Fitting a minibinder to the helical flank of 8-oxo-dGTP diphosphatase

How do you hold on to a patch of greasy side chains interspersed with charges and exposed backbone? This site on 8-oxo-dGTP diphosphatase, from a Bacteroidales bacterium, is mostly helical and mixes methionine, valine and leucine with glutamate, aspartate and arginine. Covering nonpolar surface usually pays, but polar groups that lose their water need new partners.

The target sequence was: MSAILRVTCAVIYDQGRVFAARRGPSGQQALKWEFPGGKIEAGETEEECLHRELAEELQMKVHIIARLQSFVHDYPGFTIELLPFFCRLLKPGHLALEHTNTGWFTPVELMGLDWAEADVALMEYVVMGLL

The starting binder, 83 residues long, was: MSDREKDEFIEKLLRALADPNGFEEALRLLRELREKGKLPDIFEEEFDRRFVAKIRRDYPHLLDPDSGFVGKMSRVIKRIRKE

A model of the two together, with the target as the first chain:
Amino acid sequence: MSAILRVTCAVIYDQGRVFAARRGPSGQQALKWEFPGGKIEAGETEEECLHRELAEELQMKVHIIARLQSFVHDYPGFTIELLPFFCRLLKPGHLALEHTNTGWFTPVELMGLDWAEADVALMEYVVMGLL
Amino acid sequence: MSDREKDEFIEKLLRALADPNGFEEALRLLRELREKGKLPDIFEEEFDRRFVAKIRRDYPHLLDPDSGFVGKMSRVIKRIRKE
Repeated sequence: MSAILRVTCAVIYDQGRVFAARRGPSGQQALKWEFPGGKIEAGETEEECLHRELAEELQMKVHIIARLQSFVHDYPGFTIELLPFFCRLLKPGHLALEHTNTGWFTPVELMGLDWAEADVALMEYVVMGLL
Repeated sequence: MSDREKDEFIEKLLRALADPNGFEEALRLLRELREKGKLPDIFEEEFDRRFVAKIRRDYPHLLDPDSGFVGKMSRVIKRIRKE
């Protein structure tokens, strides 16, 4: 039986663009693009986790508009369950504390990024919603 | 690309992407654009705007999640970037 990691993430929208962040140079899926977020800690709700991770990683505050459908991806030895939230940024700006790159991307740009494997299905879902 | 060139390319690309057997044609079109030094144009905001508008107007069936359109386009872009 594989371990299941429950990971929140933010789909942050602004004027036809969506925020994405590029992972650091070490570890599995190094230098791949992702929707920012992180693993739920004991005693946290999904929304508490999302806000904590965005503050820690990017110094972002968001308004959650909706919870999107979950996406499951199997890696060797473990499974990711992505728990995405559609959001808007409350104040412009951010500070990437853990990511090597960040950006705001149009649908065609999103399709061209080198996504982490667990994020591909969510990216496809998000792009479909922007079209 | 000029506006006319963008519209003509977008039509060809969407026709290929809408075809279940059109992956290699889509790739061929991007290769042609790269050979002209114009591949970066597909990432410009004006191209994206025209691309989306064309889908909504003439290829609305690609907006069906079961079409596989986004995945196919993503794979074509990844292939051309690795070449």

All structures and outcomes here were computed, with binding inferred from modelled complexes and never measured. Each step made three mutations in the parent, meaning the best binder so far.

At the start, the binder's F43 in helix 3 and D48 and F51 in helix 4 gathered around target V108, while its E45 paired with target R17. Its V52, R56 and loop residue L63 met the target's terminal L131, and helix 5 ran across target M111.

In step 1, the D48->E, L63->F and V70->I variant was predicted to perform worse against the target than the parent. The binder's D48 had hydrogen-bonded to target T106 and the backbone of V108, whereas glutamate merely leaned on V108, perhaps being too long for those bonds. F63 added contact with target M128, but I70 lost it. The starting design remained the parent.

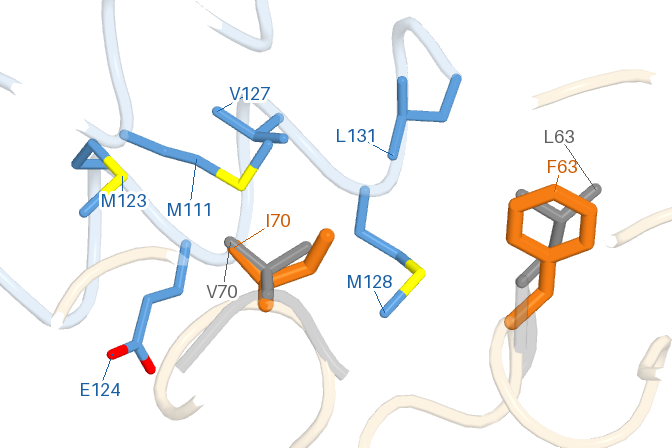
V70->I and L63->F near target M111, M128 and L131, with old side chains in gray, new ones in orange and target residues in blue. Each close-up shows one of several predicted models, with close polar atoms joined by dashes; the description keeps to bonds found in a majority of the models.

With F43->M, R56->W and L62->R in step 2, the binder was modelled to grip the target far worse, and could not be placed reliably. The parent's F43 had covered target V108 and E109, and its R56 had bonded to the backbone of target L130 and L131. Disturbing both ends of the site may have been too much.

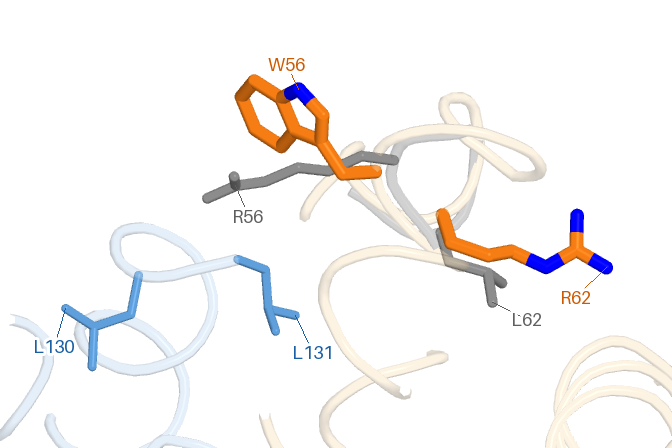
R56->W and L62->R laid onto the parent's pose, beside target L130 and L131.

After D64->L, P65->W and G71->F in step 3, the binder was expected to bind far more loosely. The original residues only grazed target M128 or E124, and the variant's position was uncertain, so contacts explain little. Bulky replacements may have distorted the loop and helix 5.

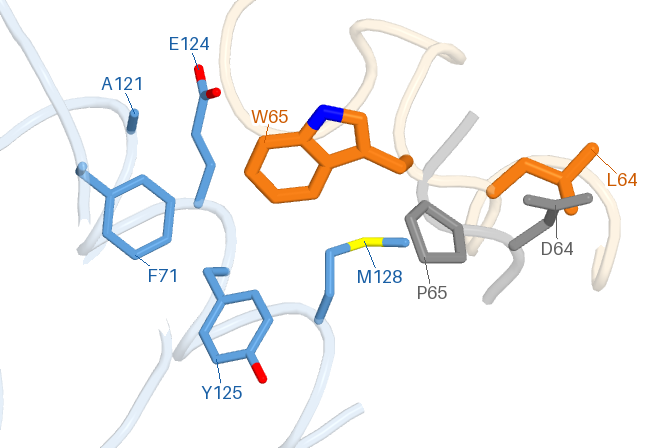
P65->W and D64->L near target E124, Y125 and M128.

Step 4's F51->V, L62->I and P65->W, compared with the parent, were predicted to reduce affinity sharply. F51 had rested against target V108, while the loop residues just brushed target M128. No dependable complex emerged. Tryptophan at 65 had now appeared in two large losses, though never alone.

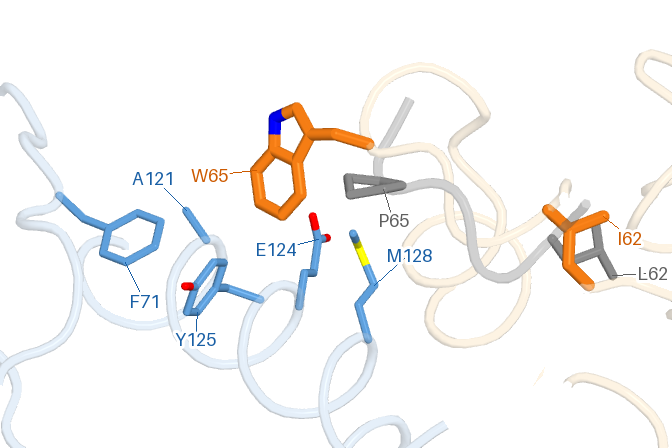
P65->W and L62->I near target E124, Y125 and M128.

Swapped into the parent in step 5, D48->I, V52->W and I77->Y severely impaired predicted binding, leaving the binding mode unresolved. An isoleucine side chain cannot make D48's hydrogen bonds to target T106 and V108. The large rings may also have crowded the places where V52 met target L131 and I77 met target M111 and G112.

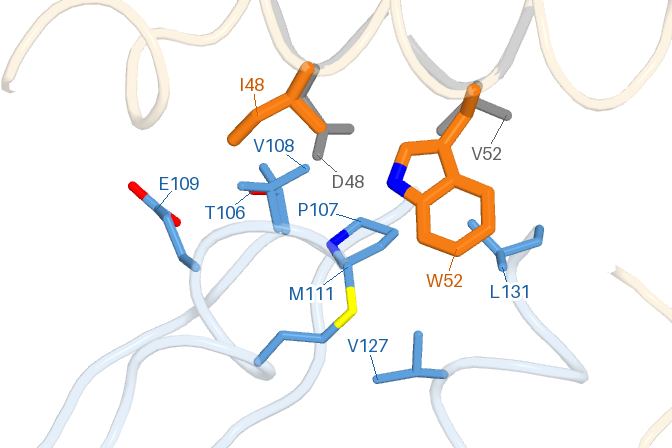
D48->I and V52->W laid onto the parent's pose, near target T106, V108 and L131.

In step 6, F43->Q, P65->R and R81->E seemed to leave computed affinity lower. The modelled arrangement was unreliable, but chemistry suggests reasons. Glutamine offers target V108 less nonpolar surface than phenylalanine, and glutamate cannot donate the hydrogen bond that R81 gave the backbone of target G112.

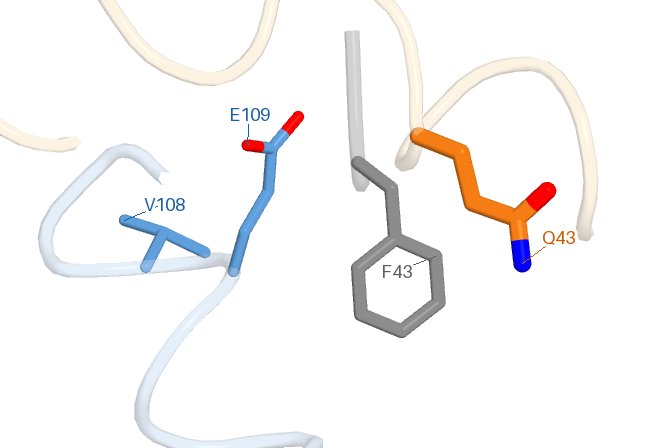
F43->Q beside target V108 and E109.

In step 7, the R56->H, V70->I and G71->S variant was predicted to outperform the parent, which was still the starting design. H56 gave up arginine's bond to the backbone of target L130, but kept the one to L131 and also lay against that leucine. I70 met target M111, E124, V127 and M128, as valine had, and S71 only skimmed E124. Fuller coverage of nonpolar surface may have helped, though no mutation can be credited alone. All three were carried forward.

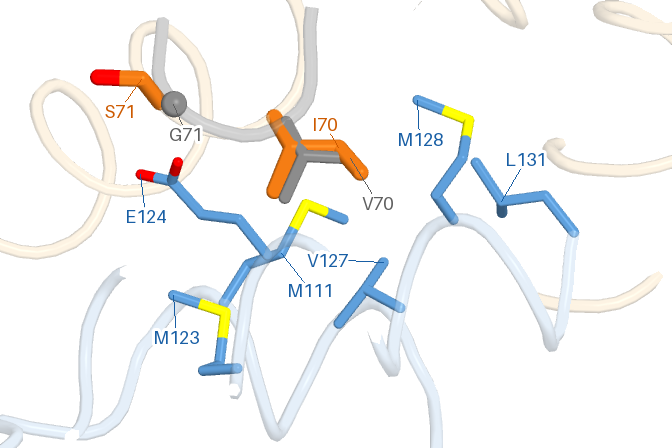
V70->I and G71->S near target M111, E124, V127 and M128.

With F43->Q, E45->S and R81->Q in step 8, the modelled binder gripped worse than its new parent. Q43 kept contact with target E109 but lost V108. S45 offered target R17 a hydrogen bond in place of a salt bridge, and Q81 preserved the bond to the backbone of target G112. The binder's K78 also lost its salt bridge to target D114, so both packing and charge pairing may have suffered.

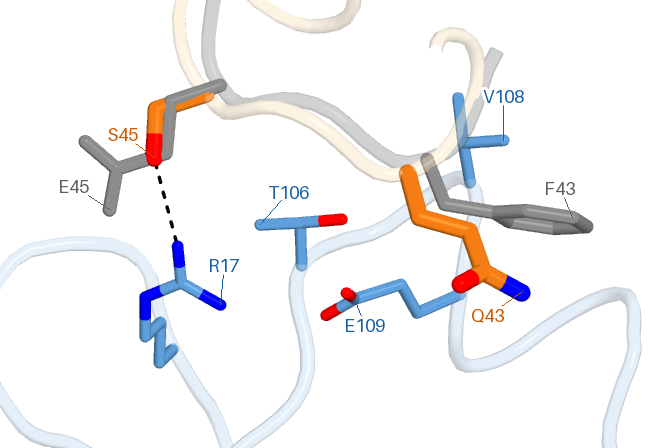
F43->Q and E45->S near target R17, V108 and E109.

After K12->L, E45->F and D48->L in step 9, predicted binding was far looser, with no trustworthy placement. K12 had lacked a steady target contact. The likelier cost lay in removing E45's charge beside target R17 and D48's bond to the backbone of target V108, neither of which a hydrocarbon side chain can replace.

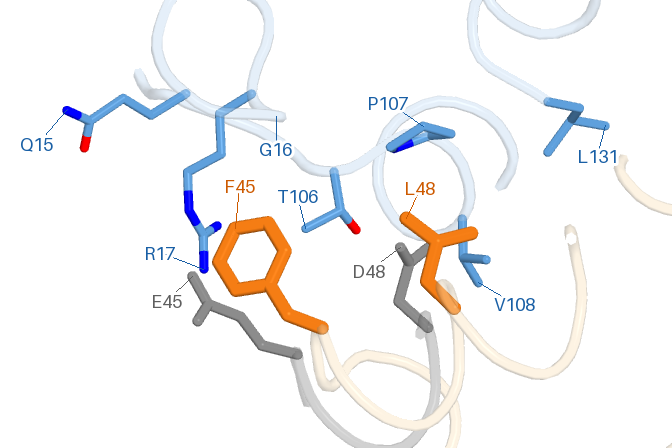
D48->L and E45->F near target R17, T106 and V108.

Step 10's E45->L, S74->E and I77->G were predicted to reduce affinity greatly relative to the parent. The new contacts could not be established. The salt bridge to target R17 was no longer possible, glutamate put a charge where S74 had touched target M111, and glycine removed I77's side chain from the same methionine while possibly loosening helix 5.

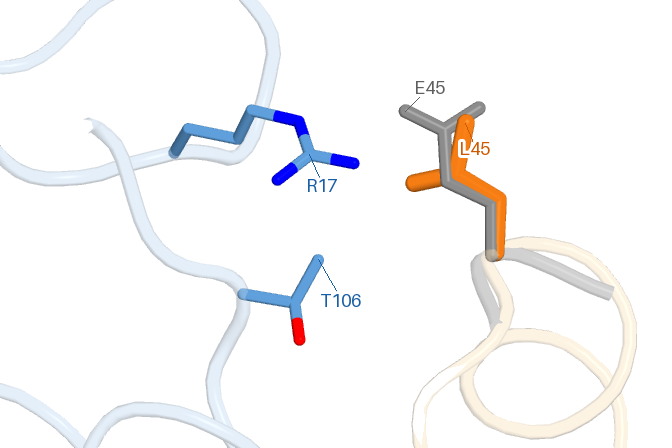
E45->L laid onto the parent's pose, beside target R17 and T106.

Introduced in step 11, F43->L, K78->H and R81->L badly impaired modelled binding. L43 hardly reached target V108 and E109, and the binder's D48 and F51 lost their holds on V108 too. H78 traded the salt bridge with target D114 for backbone bonds to G112 and L113, while L81 lost arginine's bond to target G112. The new bonds apparently could not offset these losses.

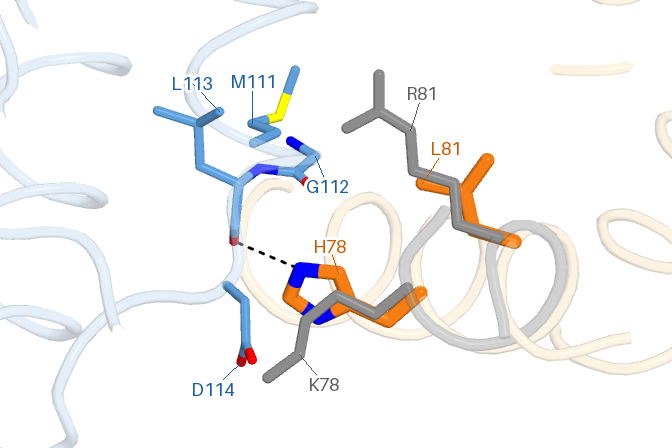
K78->H and R81->L near target G112, L113 and D114.

In step 12, I42->G, S74->A and I77->V appeared to leave predicted affinity much lower, and the binder's position was in doubt. Each mutation trimmed a side chain: I42 at the edge of target V108, and S74 and I77 against target M111. Lost packing or a less stable helix 3 could account for the result.

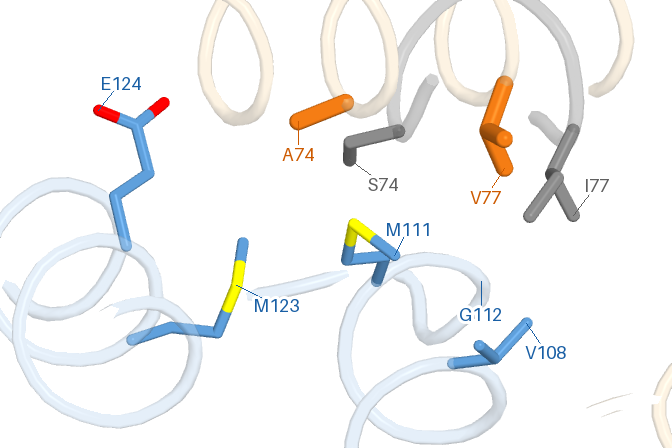
I77->V and S74->A near target M111, G112 and M123.

In step 13, the E45->W, L63->M and I77->S variant performed far worse than the parent in the predictions, without settling convincingly on the target. Tryptophan removed the charge facing target R17, methionine replaced a leucine lying against target M128 and L131, and serine offered target M111 little to pack with. Once again, a change at 77 had accompanied a large loss.

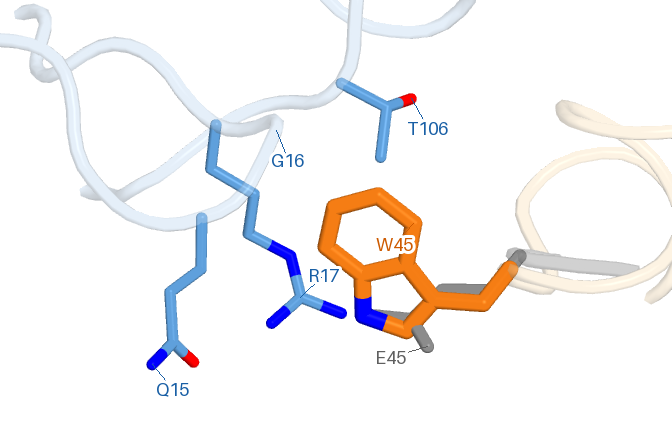
E45->W near target Q15, G16, R17 and T106.

With D48->N, I70->V and S74->A in step 14, the binder was predicted to grip the target better. N48 stayed against target T106 but lost the bond to the backbone of V108, and V70 kept isoleucine's partners. A74 gave up serine's bond to the backbone of target M111. These contacts do not explain the gain, although alanine's preference for helices may have contributed. This variant became the parent, suggesting that S74->A alone had not caused the loss in step 12.

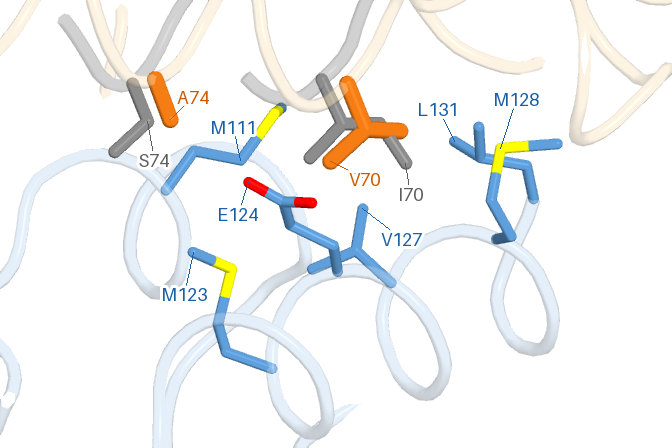
I70->V and S74->A near target M111, M123, V127 and M128.

After F51->L, K78->R and K82->R in step 15, the binder was expected to bind about as before. L51 drew back from target V108, while the binder's I42 and N48 gained contact there, possibly compensating. Neither lysine had had a steady partner in this parent; R78 now touched target G112, and R82 stayed free. The parent was kept.

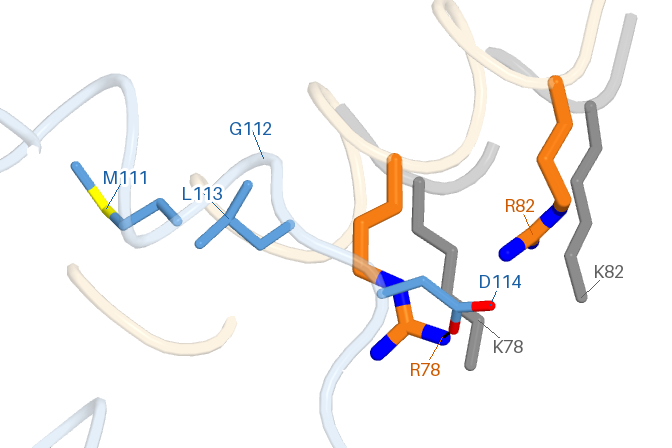
K78->R and K82->R near target G112 and D114.

Step 16's I42->V, F51->L and D64->N, compared with the parent, were predicted to reduce affinity. L51 again fell short of target V108, and position 64 remained marginal to target M128. This time position 42 did not close in on target V108, so valine may have been too short to make up for the missing ring.

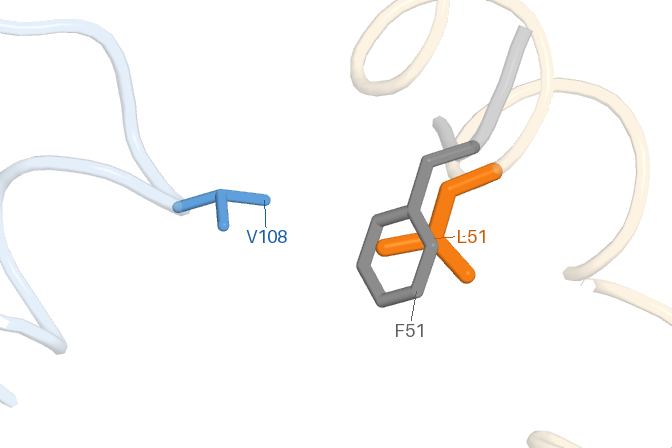
F51->L beside target V108.

Swapped into the parent in step 17, F51->L, V52->K and V70->I boosted predicted binding. K52 kept valine's contact with target L131 and added a hydrogen bond to the backbone of L130, a job that suits a hydrocarbon stem tipped with an amine. As L51 receded from target V108, the binder's I42 again made contact, and the backbone of its F43 bonded to target T106. I70 retained valine's partners. The contributions cannot be separated, and all three mutations went forward.

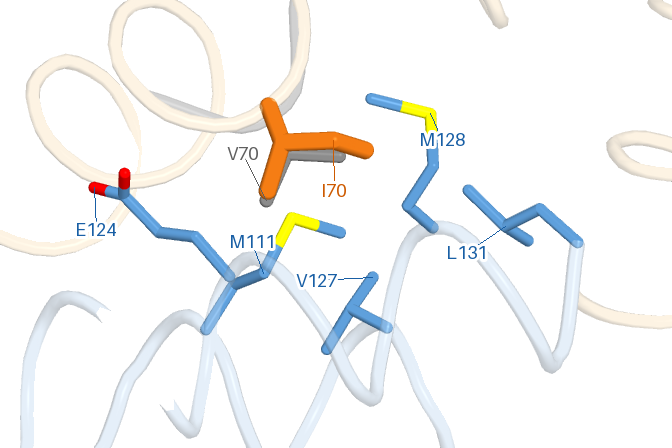
V70->I among target M111, E124, V127 and M128.

In step 18, E45->V, L63->K and I70->A seemed to leave computed affinity about where it was. V45 touched target R17 without a salt bridge, K63 kept target M128 but lost L131, and A70 no longer reached target M111 or V127. The binder's K52 and H56 lost their hydrogen bonds, yet K52 now rested on target L130, and its L51 and I55 on target L131, which may have balanced the losses. The parent stayed.

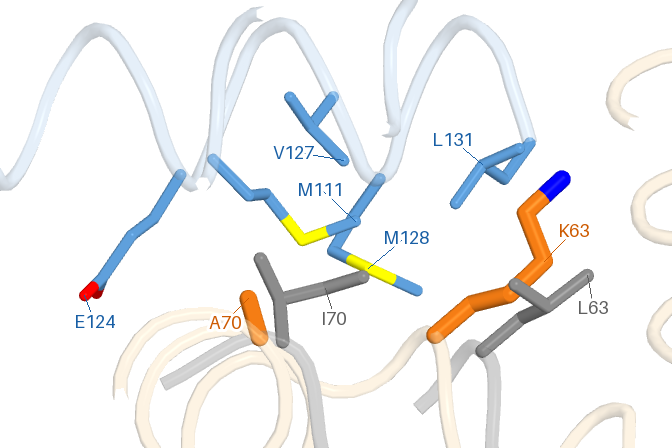
I70->A and L63->K near target M111, V127, M128 and L131.

The best design overall came from step 17 and was predicted to bind far better than the start. It carried D48->N, F51->L, V52->K, R56->H, V70->I, G71->S and S74->A.

Its sequence was: MSDREKDEFIEKLLRALADPNGFEEALRLLRELREKGKLPDIFEEEFNRRLKAKIHRDYPHLLDPDSGFISKMARVIKRIRKE

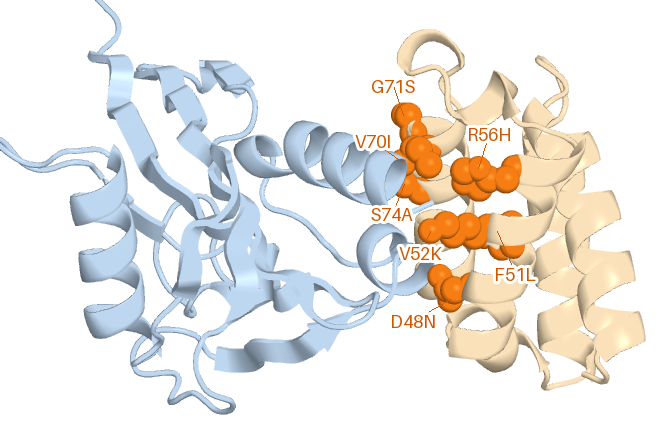
The final complex, with the target in pale blue, the binder in pale orange and side chains that differ from the start as orange spheres.

Because mutations always came in groups, the lessons for single positions are inferences. Around target T106 and V108, the predictions favored phenylalanine at binder position 43, isoleucine at 42 and a short hydrogen-bonding residue, asparagine or aspartate, at 48. Over target M111, V127 and M128, they favored a nonpolar face built from the binder's L63, M73, A74 and isoleucine or valine at 70. At the target's terminal L130 and L131, they favored side chains that both pack and bond to backbone, such as K52 and H56. The binder's E45 suited target R17, although one variant did without the salt bridge at no net cost.

The predictions disfavored every variant that replaced the binder's F43, I77 or R81, even though the latter two were not among the final contacts. The same held for longer or nonpolar residues at 48, aromatic rings at 45, bulky replacements for P65 and new glycines in helices. What they rewarded was moderately sized nonpolar coverage, with hydrogen-bonding groups at its edges.